The target was a DUF971 domain-containing protein from a Blastocatellia bacterium, possibly a single domain of it: MNAHAAVRPRAIKKIGASELHILWSDGHTSIYRASYLRRHCRCALCVDEWTGRPLLAPEAIPDDLTIVSVELVGQYALHFQWSDGHSTGIYPFAQLRALCPCEQCAGASSSHAPLT

The starting antibody Fv, numbered sequentially along each chain (H: heavy, L: light; target residues unprefixed), was: VH: QVQLQQSDAELVKPGASVKISCKASGYIFLEYAMHWAKQKPEQGLEWIGYIIPVNGKGKYNEKFKGKATLTADKSSSTAYMQLNSLTSEDSAVYFCKRGRLDHWGQGTTLTVSS VL: DIQMTQSPASLSVSVGETVTITCRASENIKDNLAWYQQKQGKSPQLLVYAASNLADGVPSRFSGSGSGTQYSLKINSLQSEDFGSYYCQHRENLILTFGGGTRLEIK

All structures and effects on binding were computed, and none was measured by experiment.

The H:Arg100→Phe variant's predicted binding roughly paralleled that of the starting design. This CDR-H3 residue hydrogen-bonded to target Glu49 and Trp50 through its backbone, so both bonds survived. The ring added packing against Trp50, but L:Arg91 lost its salt bridge to Glu49 and L:Leu94 its contact with Ala44. The starting sequence remained the working design.

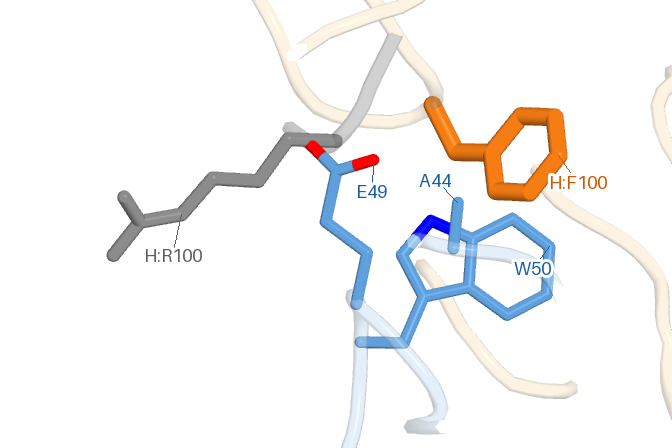
H:Arg100→Phe with the old binder laid onto the new pose, showing the old side chain in gray, the new in orange, and target Ala44, Glu49 and Trp50 in blue. Here and below, any dashes link polar atoms that lie close in one sampled model; a bond that most other predictions lack is treated as absent in the text.

The model suggested that H:Lys57→Thr in CDR-H2 left affinity about where it was. Lysine had grazed Gly85 and Ser87, whereas threonine rested against Thr88. Added packing elsewhere may have been offset by loss of the H:Arg100 hydrogen bond to Trp50 and the L:Arg91 salt bridge to Glu49. The mutation was dropped.

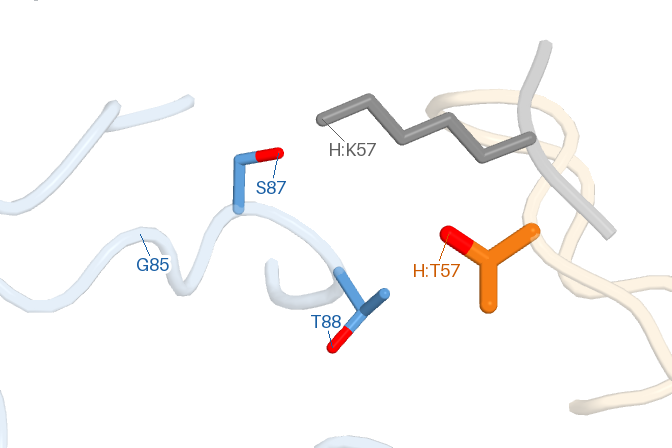
H:Lys57→Thr beside target Gly85, Ser87 and Thr88.

Predicted binding with L:Asn32→Ile, L:Leu33→Arg, L:Tyr49→Met and L:Leu94→Tyr worsened sharply. The two CDR-L1 residues had brushed Trp50, framework L:Tyr49 had packed against it, and L:Leu94 in CDR-L3 had covered Ala44 and Leu45. The variant could not be placed reliably on the target, so no single mutation could be blamed, and all were discarded.

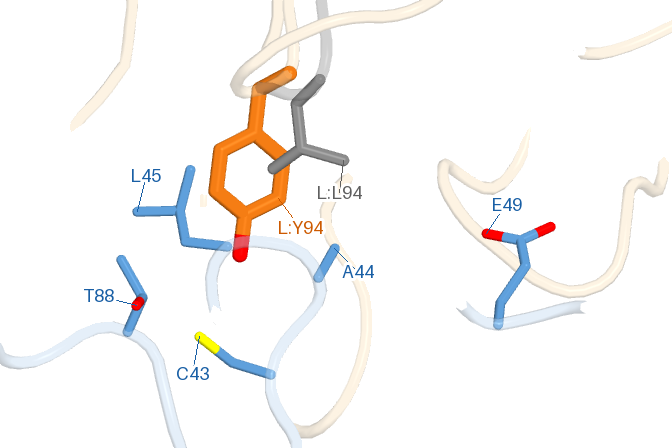
L:Leu94→Tyr with target Ala44, Leu45 and their neighbors.

Judged against the working design, the L:Ala50→Thr variant's modelled hold was looser. This CDR-L2 residue now reached Thr51 as well as Trp50, but the H:Arg100 backbone lost its bond to Trp50. The branched side chain may have crowded the tryptophan, and alanine stayed.

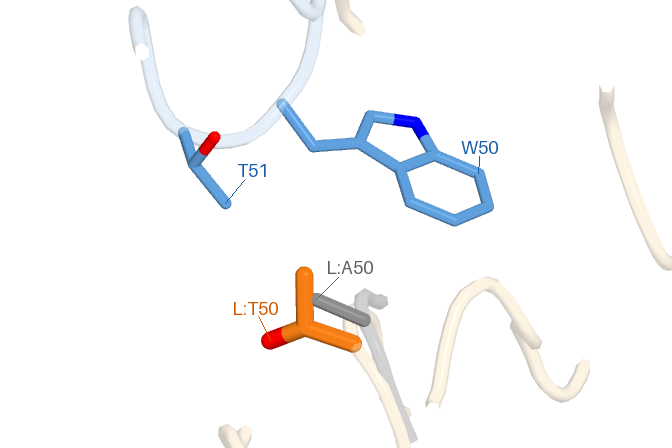
L:Ala50→Thr beside target Trp50 and Thr51.

The L:Leu33→Phe variant outperformed the working design in predicted binding and replaced it. The contacts did not explain the gain: both side chains only skimmed Trp50, and the H:Arg100 bond to Trp50 disappeared. An indirect effect on the shape of CDR-L1 was one possibility.

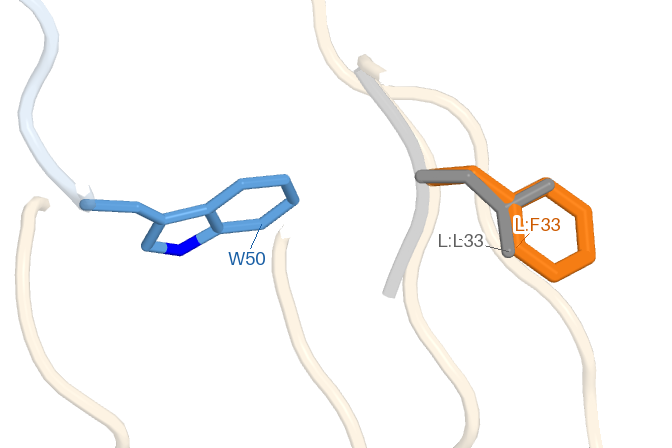
L:Leu33→Phe near target Trp50.

The model suggested that L:Phe33→Lys with L:Ala34→Ser left affinity far lower than before. In CDR-L1, the alanine had sat against Trp50, with the phenylalanine at its fringe. No trustworthy pose emerged. Added polarity near the aromatic ring may have been costly, and neither mutation was kept.

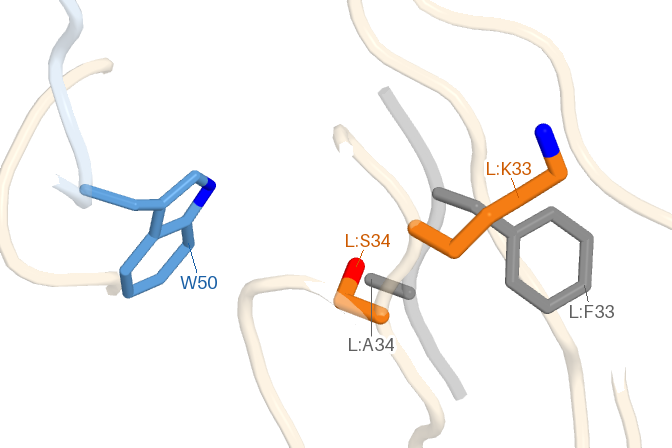
L:Phe33→Lys and L:Ala34→Ser near target Trp50.

Computed binding with L:Tyr49→Trp worsened. Both residues packed against Trp50 from the framework, so the contacts offered no clear cause, although the larger ring may have fitted less comfortably. Tyrosine was retained.

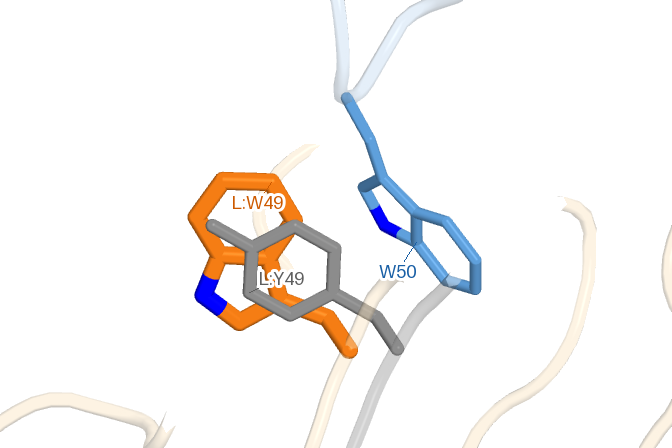
L:Tyr49→Trp beside target Trp50.

Against the working design, the predicted hold with H:Ile28→His, H:Leu30→Thr, H:Asn55→Ser and L:Tyr49→Arg was much looser. In CDR-H1, H:Ile28 had met Tyr76 and H:Leu30 had met Val73. H:Asn55 in CDR-H2 had hydrogen-bonded to Ser87, and L:Tyr49 had flanked Trp50. The set made several packing residues more polar, but its pose was too uncertain to show what mattered. It was rejected.

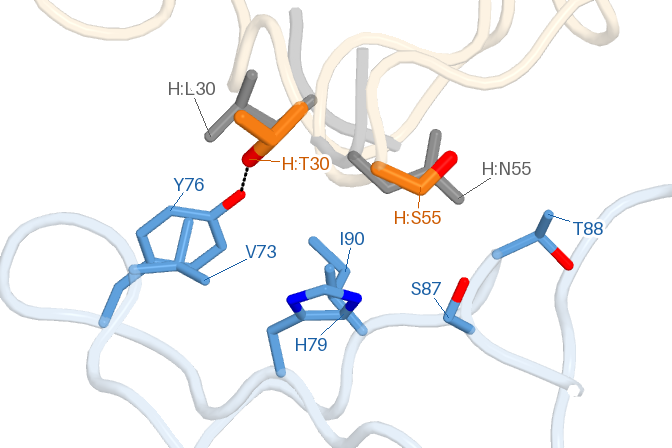
H:Leu30→Thr and H:Asn55→Ser with target Val73, Ser87 and surrounding residues.

The L:Leu94→Thr variant greatly underperformed the working design in predicted binding and was dropped. Leucine had lain against Ala44 and Leu45, a nonpolar patch on a target loop. There was no dependable new pose, but threonine was plausibly too short and polar to cover that patch.

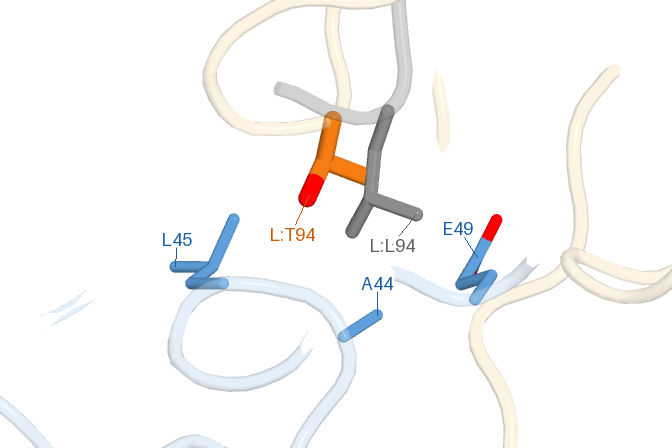
L:Leu94→Thr with target Ala44, Leu45 and Glu49.

The model put affinity far lower after H:Asn55→Thr and L:Phe33→Trp. Asparagine's hydrogen bonds to the backbone and side chain of Ser87 gave way to glancing contact with His79, Ser87 and Thr88, while L:Trp33 stayed marginal to Trp50. The lost bonds were a likely cause, though the trial did not isolate them. Both mutations were discarded.

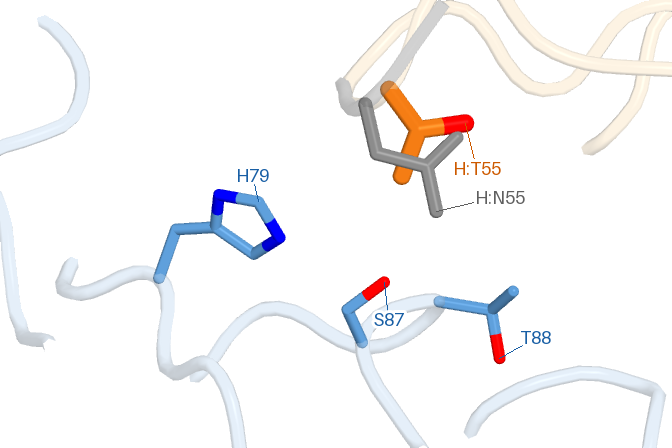
H:Asn55→Thr with target His79, Ser87 and Thr88.

Predicted binding with H:Ile52→Phe and L:Arg91→Lys improved. In CDR-H2, phenylalanine kept isoleucine's contact with Thr88 and extended to the nonpolar Ala44 and Leu45. In CDR-L3, lysine still lay against Trp50 but formed its salt bridge with Glu49 instead of Asp48. H:Val54 also reached Thr88, while H:Leu30 left Val73. Either mutation could have supplied the gain, and both entered the working design.

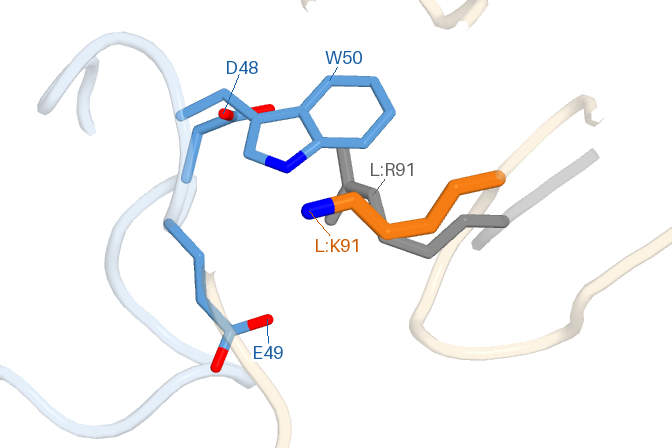
L:Arg91→Lys with target Asp48, Glu49 and Trp50.

Judged against that design, the modelled hold with H:Ile28→Phe and H:Ala33→Val in CDR-H1 was neither clearly firmer nor looser. Phenylalanine met Tyr76 as isoleucine had, and valine just reached Glu49, where alanine had made no steady contact. New CDR-H3 packing against target Leu115 brought no evident net benefit, and the pair was left out.

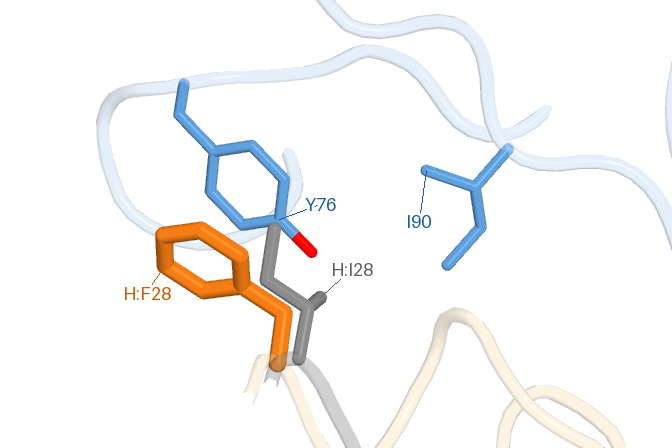
H:Ile28→Phe with target Tyr76 and Ile90.

The variant with H:Lys57→Glu, H:Arg100→Gly, H:Leu101→Lys and L:Asn93→Leu outperformed the working design in computed binding. H:Glu57 settled against Thr88. In CDR-H3, glycine kept only the backbone bond to Glu49, while H:Lys101 packed against Trp50, which leucine had merely grazed. Lysine's long, positively charged side chain can suit an aromatic ring. L:Leu93 in CDR-L3 made faint new contact with Leu55, H:Leu30 reached Ile90, and the L:Lys91 salt bridge moved from Glu49 to Asp48. The credit could not be divided, and all four mutations were carried forward.

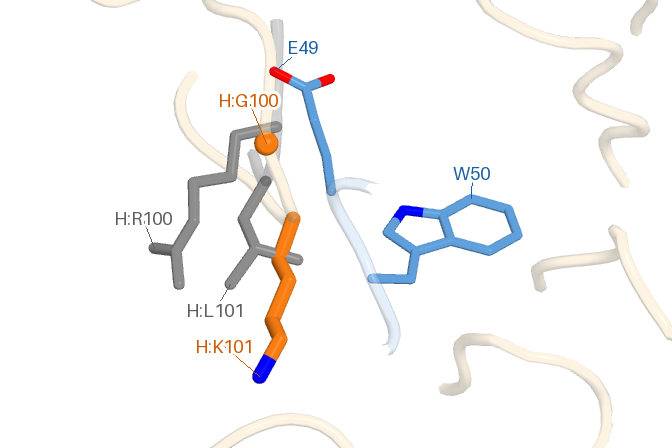
H:Arg100→Gly and H:Leu101→Lys beside target Glu49 and Trp50.

The model suggested that H:Leu30→Gly, H:Asn55→Glu, H:Gly99→Phe and L:Ala34→Ser left affinity far lower. They replaced side chains that had engaged Ile90, Ser87 and Trp50, and added bulk in CDR-H3 where glycine had skimmed Glu49. Without a reliable pose the cause remained open, and the set was dropped.

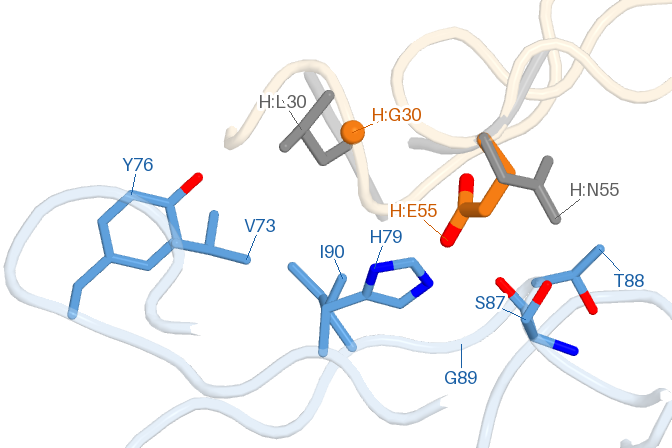
H:Asn55→Glu and H:Leu30→Gly, laid onto the earlier design's pose, with target Ser87, Ile90 and nearby residues.

Predicted binding with H:Ile28→Leu, H:Gly100→Leu, L:Phe33→Gly and L:Leu93→Tyr held about level. H:Leu28 still met Tyr76, and L:Gly33 remained peripheral to Trp50. H:Leu100 made backbone bonds and packing contacts with both Glu49 and Trp50, and L:Tyr93 lay more fully against Leu55. Elsewhere, L:Asp31 gained a salt bridge to Arg53 and L:Ala50 met Trp50, while H:Phe52 lost Ala44. The extra contacts gave no net gain, so the working design stood.

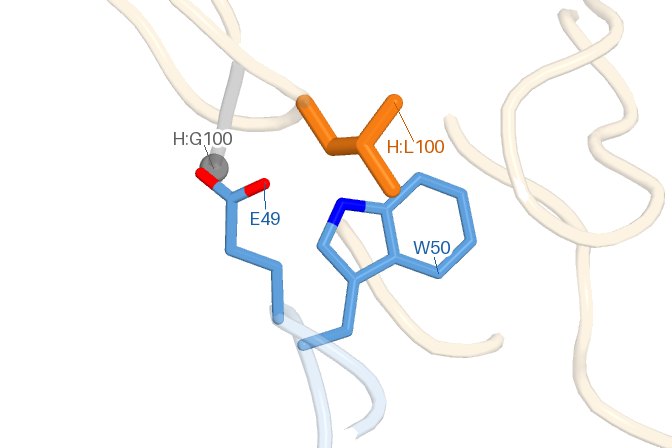
H:Gly100→Leu beside target Glu49 and Trp50.

Compared with the working design, the expected hold with H:Lys101→Asn and L:Ala34→Pro was looser. Both original residues had packed against Trp50, but asparagine made no steady target contact and proline scarcely reached the ring. New contacts from L:Asn32 and L:Leu46 to Trp50, and a hydrogen bond from L:Asn32 to Asp48, apparently did not compensate. Neither mutation was kept.

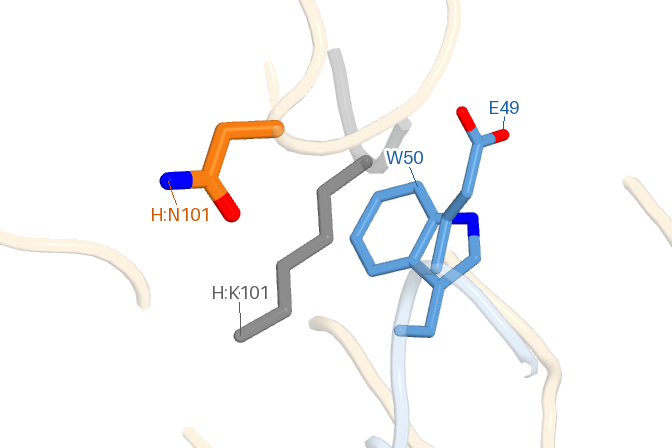
H:Lys101→Asn with target Glu49 and Trp50.

The best design overall carried H:Ile52→Phe, H:Lys57→Glu, H:Arg100→Gly, H:Leu101→Lys, L:Leu33→Phe, L:Arg91→Lys and L:Asn93→Leu. It had a confidently modelled interface and was predicted to bind far better than the starting design.

Its sequence was: VH: QVQLQQSDAELVKPGASVKISCKASGYIFLEYAMHWAKQKPEQGLEWIGYIFPVNGEGKYNEKFKGKATLTADKSSSTAYMQLNSLTSEDSAVYFCKRGGKDHWGQGTTLTVSS VL: DIQMTQSPASLSVSVGETVTITCRASENIKDNFAWYQQKQGKSPQLLVYAASNLADGVPSRFSGSGSGTQYSLKINSLQSEDFGSYYCQHKELLILTFGGGTRLEIK

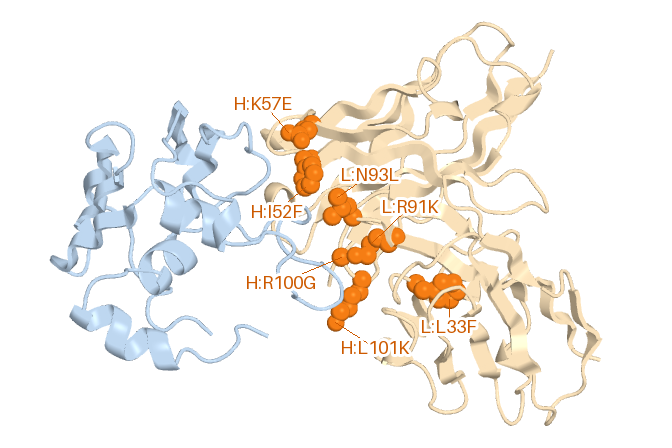
The whole final complex, with the target pale blue, the binder pale orange and side chains that differ from the start as orange spheres.

Overall, the predictions favored surrounding target Trp50 with small residues at L:Ala34 and L:Ala50, the ring of L:Tyr49, and the long cationic chains of H:Lys101 and L:Lys91, the latter also pairing with Asp48 or Glu49. They favored hydrophobic cover from L:Leu94 and H:Phe52 over the Ala44 and Leu45 patch, and hydrogen bonds from H:Asn55 to Ser87. H:Ile28, H:Leu30, H:Glu31, H:Val54 and H:Glu57 completed the packing across Tyr76, His79, Thr88 and Ile90. H:Gly100 bonded through its backbone, and its position accepted varied side chains, while L:Phe33 helped despite little direct contact.

The clearest mutations to avoid were threonine in place of L:Leu94 or L:Ala50 and tryptophan in place of L:Tyr49. Replacing H:Asn55 or L:Ala34, or putting a positive charge at the L:Phe33 position, always accompanied weaker predicted binding, though these were tried only alongside other mutations.